# Learning an Interface One Edit at a Time: A Nanobody Against Reactive Intermediate/Imine Deaminase

Target, reactive intermediate/imine deaminase from Enterococcus villorum: MFNHKLYMKFIMYVGDFIFVLGQLPVDPTTGEICSDDINAQTSPIMINISQLLGELELTMDDAVKTTCFLTDMNNYESFNQVYALYFSDRFPEKSAFQVVALLKGELVEIEWIFAKK

Starting nanobody, numbered sequentially like the target: EVQLVESGGGLVQAGGSLRLSCAASGRTSSIIFVGWFRQAPGKERTFVARINWSDGSTYYADSVKGRFTISRDNAKNTVYLQMNSLKPEDTAIYYCAALARESPYWAKLYWGQGTQVTVSS

Predicted structure:
Amino acid sequence: MFNHKLYMKFIMYVGDFIFVLGQLPVDPTTGEICSDDINAQTSPIMINISQLLGELELTMDDAVKTTCFLTDMNNYESFNQVYALYFSDRFPEKSAFQVVALLKGELVEIEWIFAKK
Amino acid sequence: EVQLVESGGGLVQAGGSLRLSCAASGRTSSIIFVGWFRQAPGKERTFVARINWSDGSTYYADSVKGRFTISRDNAKNTVYLQMNSLKPEDTAIYYCAALARESPYWAKLYWGQGTQVTVSS
Repeated sequence: MFNHKLYMKFIMYVGDFIFVLGQLPVDPTTGEICSDDINAQTSPIMINISQLLGELELTMDDAVKTTCFLTDMNNYESFNQVYALYFSDRFPEKSAFQVVALLKGELVEIEWIFAKK
Repeated sequence: EVQLVESGGGLVQAGGSLRLSCAASGRTSSIIFVGWFRQAPGKERTFVARINWSDGSTYYADSVKGRFTISRDNAKNTVYLQMNSLKPEDTAIYYCAALARESPYWAKLYWGQGTQVTVSS
């Protein structure tokens, strides 16, 4: 049985929309950033969100918006080489921004908005 | 560890067809996606198409949608890119890539050596 109280700390439902806390490139068992490589950091973000979606009975096709924060826009192409692999029928609207720093010293973080169909 | 070997590139006239192959070996059970990327002279490597290893679902860049088809041989660890109605703009080195799990929580992107496709007008 899915426990809604556990997931309320990471998500917020507003009407048909689901807002998900910015996803960091961490190993969820240790909380540690896995690598200083952009591809290696992008993969745990995508894996972690995919696992959360499975628990919510959603898929990447339910994504309507992503906001991608990068510390160096020169990493965008390499980031996208991993990011783009996870979509199949439609892409969410994507905004990508260069920021000075991210909370845990990571290279990338992604905020997600989903919509129930 | 996953190894990828591309083949099938070559020279073709505009409007023609080529089929690229990507043979995967090693820990192929850990693969999540296999995709094709391309790099034109002086440009960055860009996404072309990918196939989901478990469910076979596909996705294409807008520039190739309707002309290219990615597929997988169910009996082999080989992925194909069928390229039809080729245009000079499709000229590039085509790279096969596999995103494969290194642990339950992260994955690594593996690359093939690339195969040249040249489309003459």

Every structure and every verdict below is computed: a structure prediction model judges each interface, and no laboratory assay is involved.

## 1. F33D and Y59I

The first variant changes two binder residues, F33 in CDR1 to aspartate and Y59 in CDR2 to isoleucine. Together the edits are computed to be strongly unfavorable, so the starting design remains the best design so far. In that design, F33 lies against the target's L85 and Y86, while Y59 covers F87, S88 and F91. With both changed, the model no longer settles on a reliable placement, so there are no new contacts to interpret. A likely contributor is the negative charge of D33, which is poorly suited to a spot beside L85, but the pair does not show how much each edit matters.

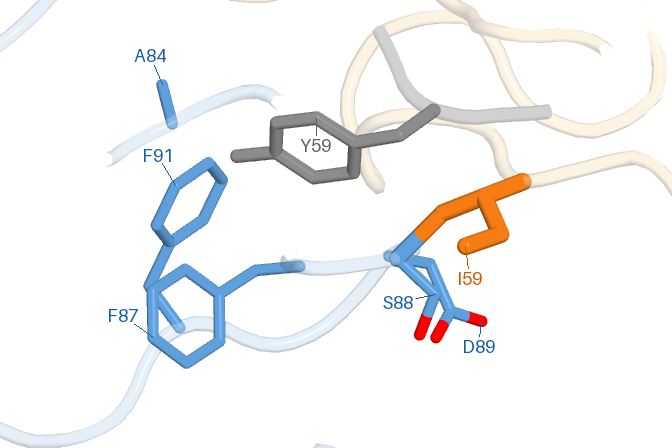
Close-up of Y59I with target residues A84, F87, S88, D89 and F91; the old side chain is gray, the new one orange and the target blue. The close-ups each come from a single predicted structure, whose polar contacts are dashed; some don't hold up in repeat predictions, and the text doesn't count them.

## 2. F33W and S57L

This variant puts tryptophan at F33 and leucine at S57 in CDR2. The combination is computed to be strongly unfavorable, and neither edit is kept. F33 again starts out against L85 and Y86 of the target, whereas S57 has no lasting contact with it. The predicted binding arrangement is lost. Tryptophan keeps the aromatic character of phenylalanine but is bulkier, so a lack of spare room near L85 and Y86 is one possible reason. S57L adds an exposed greasy side chain and cannot be ruled out as a cause.

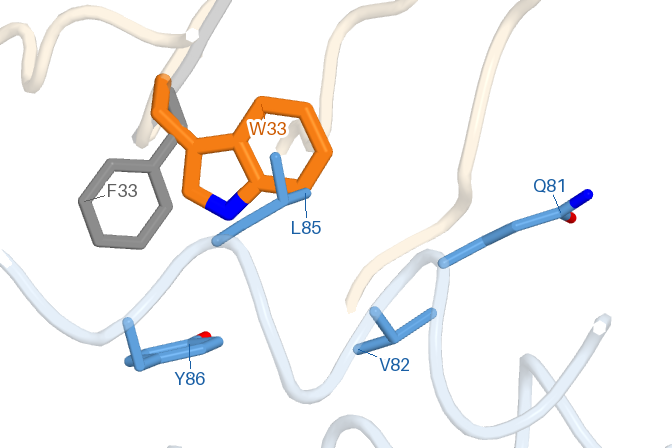
Close-up of F33W, laid onto the earlier design's pose, with target residues Q81, V82, L85 and Y86.

## 3. F33L and Y59L

Here both aromatic residues, F33 and Y59, become leucine. The prediction is again strongly unfavorable, and the best design so far stays as it is. The original pair covers two neighboring patches of the target: L85 and Y86 under F33, then F87, S88 and F91 under Y59. Leucine is hydrophobic, so greasiness alone does not seem to be enough. The inference is that losing two aromatic rings at once costs too much contact surface, although the model gives no dependable pose in which to check this.

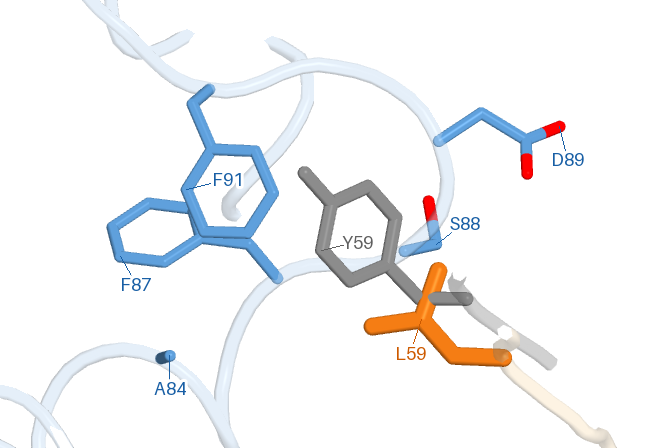
Close-up of Y59L with target residues A84, F87, S88, D89 and F91.

## 4. T58L and R101Y

The next variant changes T58 in CDR2 to leucine and R101 in CDR3 to tyrosine. This pair is computed to be favorable, and both edits are carried forward. Position 58 changes little at the interface, since threonine and leucine alike only graze the target's S88. The visible difference is at 101, where arginine has no steady partner and tyrosine rests against I47. An aromatic side chain plausibly suits that hydrophobic neighbor better than a charged one does. The contacts therefore point toward R101Y, but the edits arrive together and the credit cannot be formally divided.

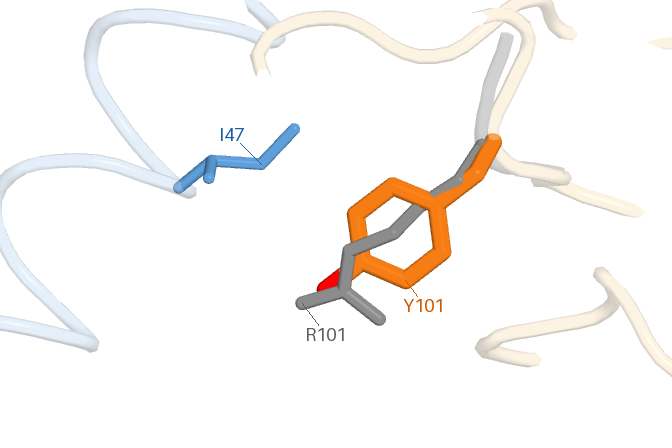
Close-up of R101Y with target residue I47.

## 5. F33L and R50Y

Built on the design that now carries L58 and Y101, this variant changes F33 to leucine and R50 in CDR2 to tyrosine. It is computed to be strongly unfavorable, and both edits are dropped. R50 does a good deal of work beforehand: its side chain hydrogen-bonds to the backbone of the target's L85 and F87 and also lies against L85 and S88. Tyrosine is uncharged and differently shaped, so it probably cannot replace that set of interactions. F33 is altered as well, and the model finds no trustworthy pose, so the share due to R50Y stays open.

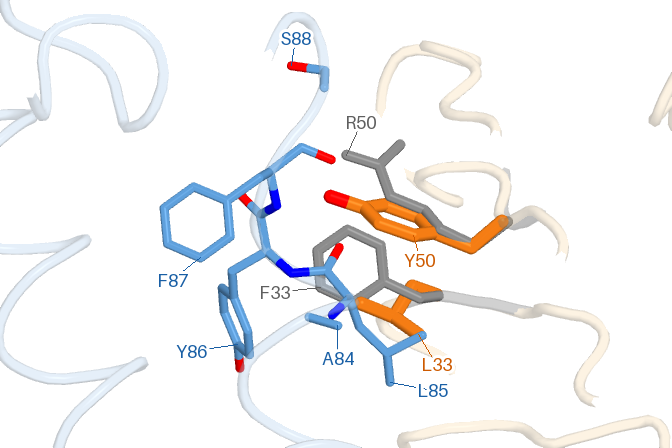
Close-up of R50Y and F33L, laid onto the earlier design's pose, with target residues A84, L85, Y86, F87 and S88.

## 6. Y59N

A single edit replaces Y59 in CDR2 with asparagine. On its own it is computed to be favorable, and N59 joins the best design so far. The new residue still touches F87, S88 and F91, and its side chain gains a hydrogen bond to the backbone of F87. Nearby, the binder's framework residue F47 now contacts A84 and F91. A reasonable inference is that a compact polar side chain can satisfy the target's backbone here without giving up the neighboring contacts. Because nothing else changes, this result belongs to Y59N alone.

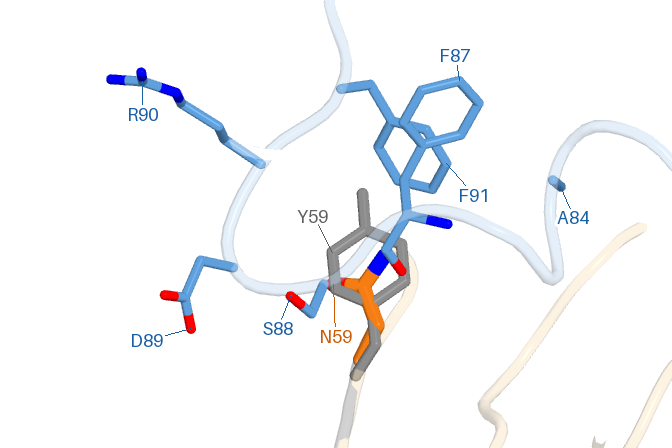
Close-up of Y59N with target residues A84, F87, S88, D89, R90 and F91.

## 7. I32L and L99F

This variant swaps I32 in CDR1 for leucine and L99 in CDR3 for phenylalanine. The model rates the pair strongly unfavorable, so neither is adopted. I32 makes only slight contact with the target's Y86, but L99 is nestled among V82, L85 and Y86. All the side chains involved are hydrophobic, so polarity cannot account for the drop. Phenylalanine is larger than leucine, and crowding at position 99 is a plausible explanation, though the lost pose leaves it untested.

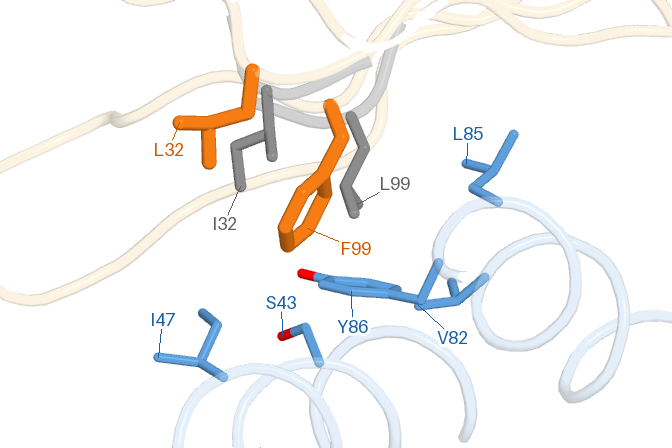
Close-up of L99F and I32L, laid onto the earlier design's pose, with target residues S43, I47, V82, L85 and Y86.

## 8. A107S

One edit is made, alanine to serine at position 107 in CDR3. Small as it is, the edit is computed to be strongly unfavorable, and A107 is retained. The backbone of A107 hydrogen-bonds to the target's S43. Serine has a backbone too, so the recorded contact does not explain why the prediction collapses. The added hydroxyl may be poorly tolerated in this part of the loop, but that is only a guess. What the trial does isolate is the position's sensitivity, because no other residue changes.

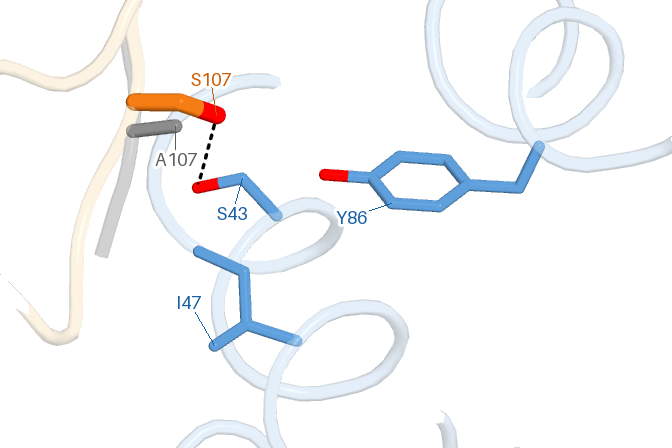
Close-up of A107S with target residues S43, I47 and Y86.

## 9. L58Q and P104Y

Position 58 changes again, from leucine to glutamine, and P104 in CDR3 becomes tyrosine. Computed to be favorable, the pair enters the best design so far. Q58 still does no more than brush S88. At 104 the shift is substantial: proline has only marginal contact with I47 and Q51, whereas tyrosine lies along D27, P28 and T29 and hydrogen-bonds to D27 and T29. Neighboring Y105 gives up its contact with T29. Tyrosine combines an aromatic ring with a polar hydroxyl, which plausibly suits this mixed loop. The new contacts favor P104Y as the main contributor, without proving it.

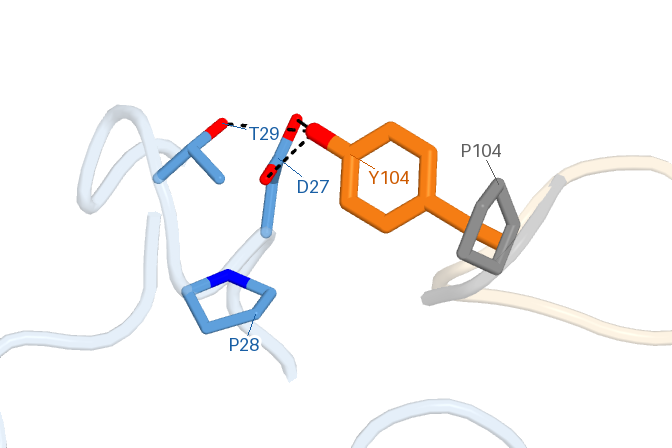
Close-up of P104Y with target residues D27, P28 and T29.

## 10. N59K and Y101N

Two residues introduced earlier are now altered: N59 to lysine and Y101 to asparagine. The outcome is computed to be strongly unfavorable, and N59 and Y101 both stay. This time the contacts can be compared. K59 still touches F87, S88 and F91 but loses the hydrogen bond to the backbone of F87 and the contact with D89. N101 has only a faint brush with I47, where tyrosine rested firmly. Elsewhere, the backbone hydrogen bond from the binder's R45 to E77 disappears, as does F47's contact with F91. The weakening is spread over several places, and a small polar residue beside I47 is probably part of it.

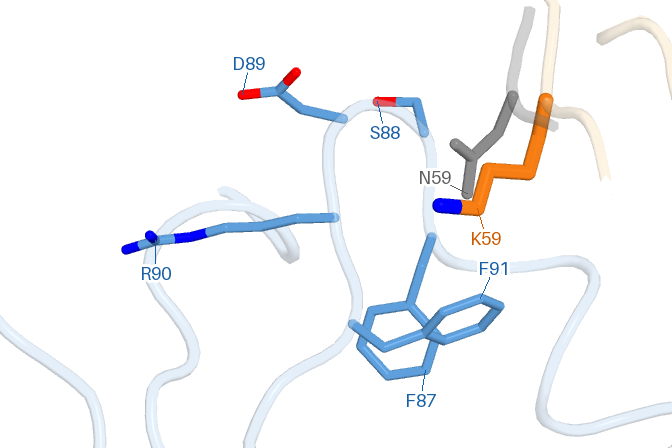
Close-up of N59K with target residues F87, S88, D89, R90 and F91.

## 11. L99I and Y105R

In CDR3, L99 becomes isoleucine and Y105 becomes arginine. Together they are computed to be strongly unfavorable, leaving the best design so far unchanged. L99 contacts V82, L85 and Y86, while Y105 sits against D27, P28 and C34. A positive charge near the target's D27 might look attractive on paper, yet arginine lacks the aromatic surface that tyrosine offers P28, which may matter more. The L99I edit confuses the picture, since it changes the side chain's shape at another contact point and no reliable pose remains.

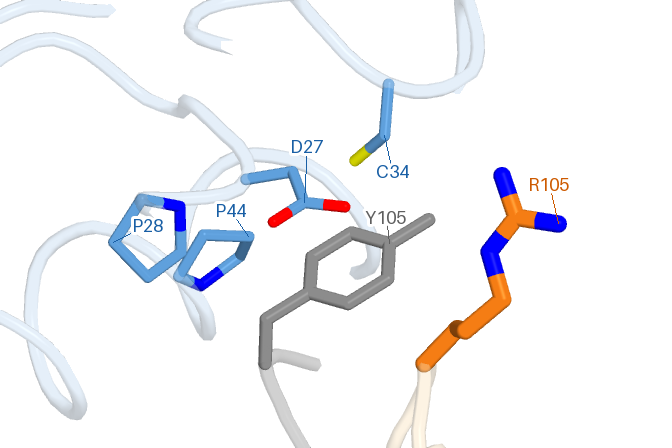
Close-up of Y105R, laid onto the earlier design's pose, with target residues D27, P28, C34 and P44.

## 12. F33L and Q58W

This variant combines leucine at F33 with tryptophan at Q58. It is computed to be unfavorable, though less severely than many of the variants above, and F33 and Q58 are kept. Here the binding pose survives. L33 still reaches L85 and Y86, and W58 only skims S88 and D89, so a very large side chain gains almost nothing at 58. The recorded loss is indirect, as L99 no longer contacts L85. Leucine's smaller size at 33 may loosen the packing around L85, but Q58W could also contribute.

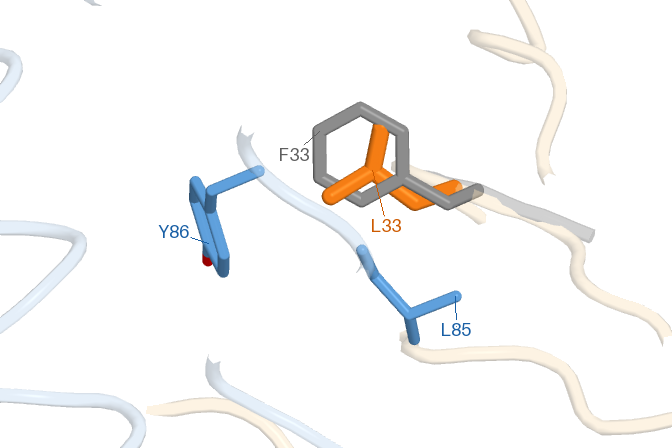
Close-up of F33L with target residues L85 and Y86.

## 13. L99V and Y104W

L99 is shortened to valine, and Y104 is exchanged for tryptophan. The pair is computed to be strongly unfavorable, and both original residues remain. Y104 holds hydrogen bonds to D27 and T29 along with its contacts to D27, P28 and T29, while L99 fills its place among V82, L85 and Y86. Tryptophan is aromatic but bulkier and has no hydroxyl, so it may not reproduce tyrosine's role. Valine's reduced reach is an equally reasonable suspect, and the model offers no settled pose to separate them.

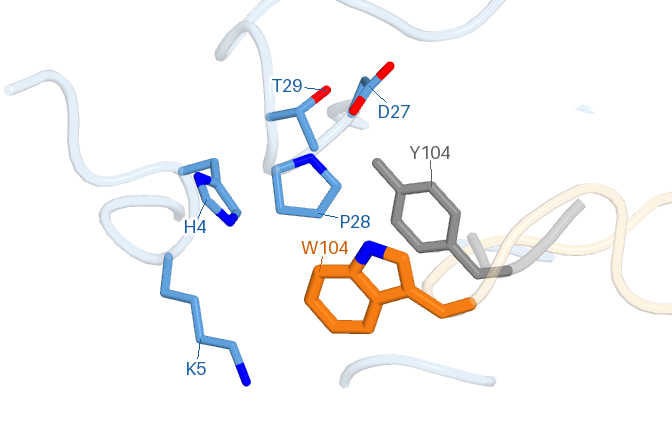
Close-up of Y104W with target residues H4, K5, D27, P28 and T29.

## 14. Y105I and L109V

Both edits lie in CDR3: Y105 to isoleucine and L109 to valine. The prediction is strongly unfavorable, and neither is carried forward. Y105 covers D27, P28 and C34, and L109 sits against Q81. Isoleucine is hydrophobic but neither aromatic nor polar, so it probably makes a weaker partner for a surface that includes both D27 and P28. L109V is a modest trim and looks milder, but with the interface no longer confidently placed, its effect is unknown.

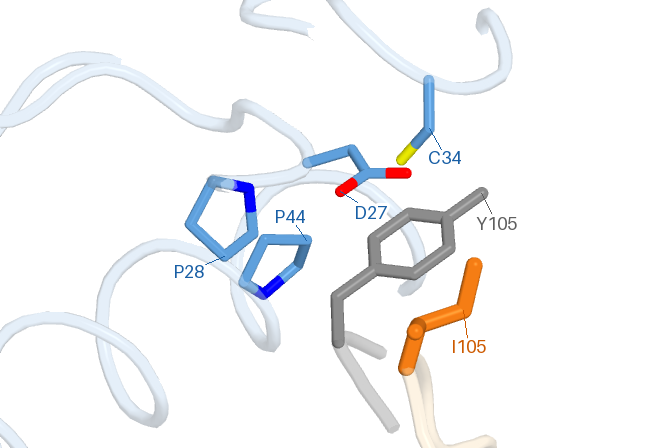
Close-up of Y105I, laid onto the earlier design's pose, with target residues D27, P28, C34 and P44.

## 15. F33Y and Y101I

F33 gains a hydroxyl by becoming tyrosine, and Y101 becomes isoleucine. This variant is computed to be strongly unfavorable, and the best design so far keeps F33 and Y101. Tyrosine at 33 preserves the ring, so the added polar group beside L85 is a possible problem. Isoleucine at 101 is hydrophobic and might be expected to tolerate I47, yet it gives up the aromatic ring. Neither idea can be tested against contacts, because the predicted complex is not dependable.

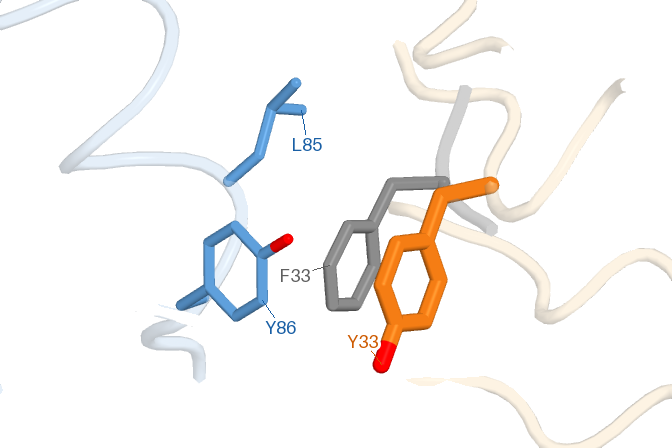
Close-up of F33Y with target residues L85 and Y86.

## 16. L99V and Y101L

Valine returns at L99, now paired with leucine at Y101. The combination is computed to be strongly unfavorable, and the best design so far stands. L99 contacts V82, L85 and Y86, and Y101 lies against I47. Leucine is a hydrophobic partner for I47, so polarity is not the issue there. Valine's smaller side chain probably leaves the contact at 99 underfilled, but the loss of the aromatic ring at 101 is a rival explanation.

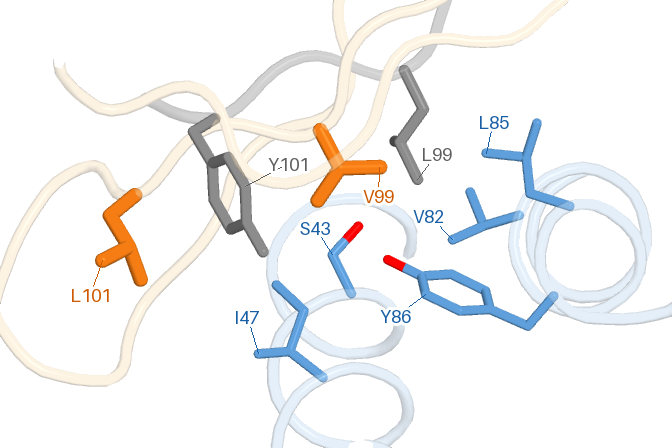
Close-up of L99V and Y101L with target residues S43, I47, V82, L85 and Y86.

## The best design and what this target wants

The overall best is the variant from trial 9. Relative to the start it carries T58Q, Y59N, R101Y and P104Y, and it is computed to be strongly favorable, with a confidently predicted interface.

Final design: EVQLVESGGGLVQAGGSLRLSCAASGRTSSIIFVGWFRQAPGKERTFVARINWSDGSQNYADSVKGRFTISRDNAKNTVYLQMNSLKPEDTAIYYCAALAYESYYWAKLYWGQGTQVTVSS

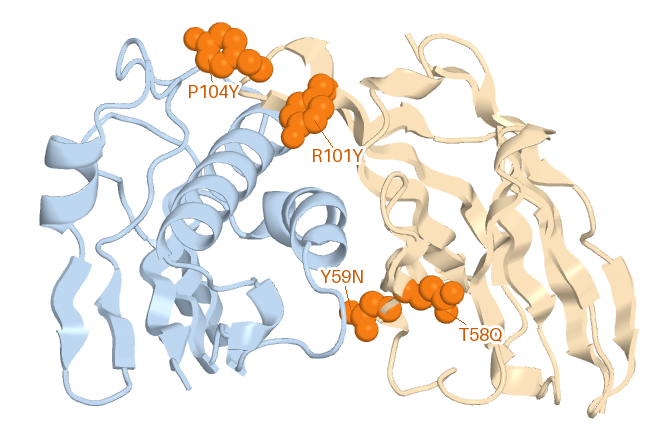
The whole final complex, with the target pale blue, the binder pale orange and the side chains that differ from the start shown as orange spheres.

The predictions favor a hydrophobic center built from the binder's F33 and L99 against the target's V82, L85 and Y86. Phenylalanine at 33 outlasts aspartate, tryptophan, leucine and tyrosine, and leucine at 99 outlasts phenylalanine, isoleucine and valine. Every one of those replacements comes with a second edit, so the pattern is suggestive rather than isolated.

Around that center, polar side chains that reach the target's backbone appear valuable. N59 has the clearest support, because Y59N is favorable alone. R50 makes similar bonds to L85 and F87, and its only replacement fails alongside F33L. Lysine at 59 is best avoided, with the caution that it was tried together with Y101N.

In CDR3, the predictions favor tyrosine at 101 beside I47, and tyrosines at 104 and 105 along the loop containing D27, P28 and T29. Arginine or isoleucine at 105, and tryptophan at 104, all appear in unfavorable pairs. A107 should stay alanine: even serine, tested alone, is strongly unfavorable, for reasons the contacts do not reveal. Position 58 barely meets the target whatever it carries, so it is a poor place to seek new contacts.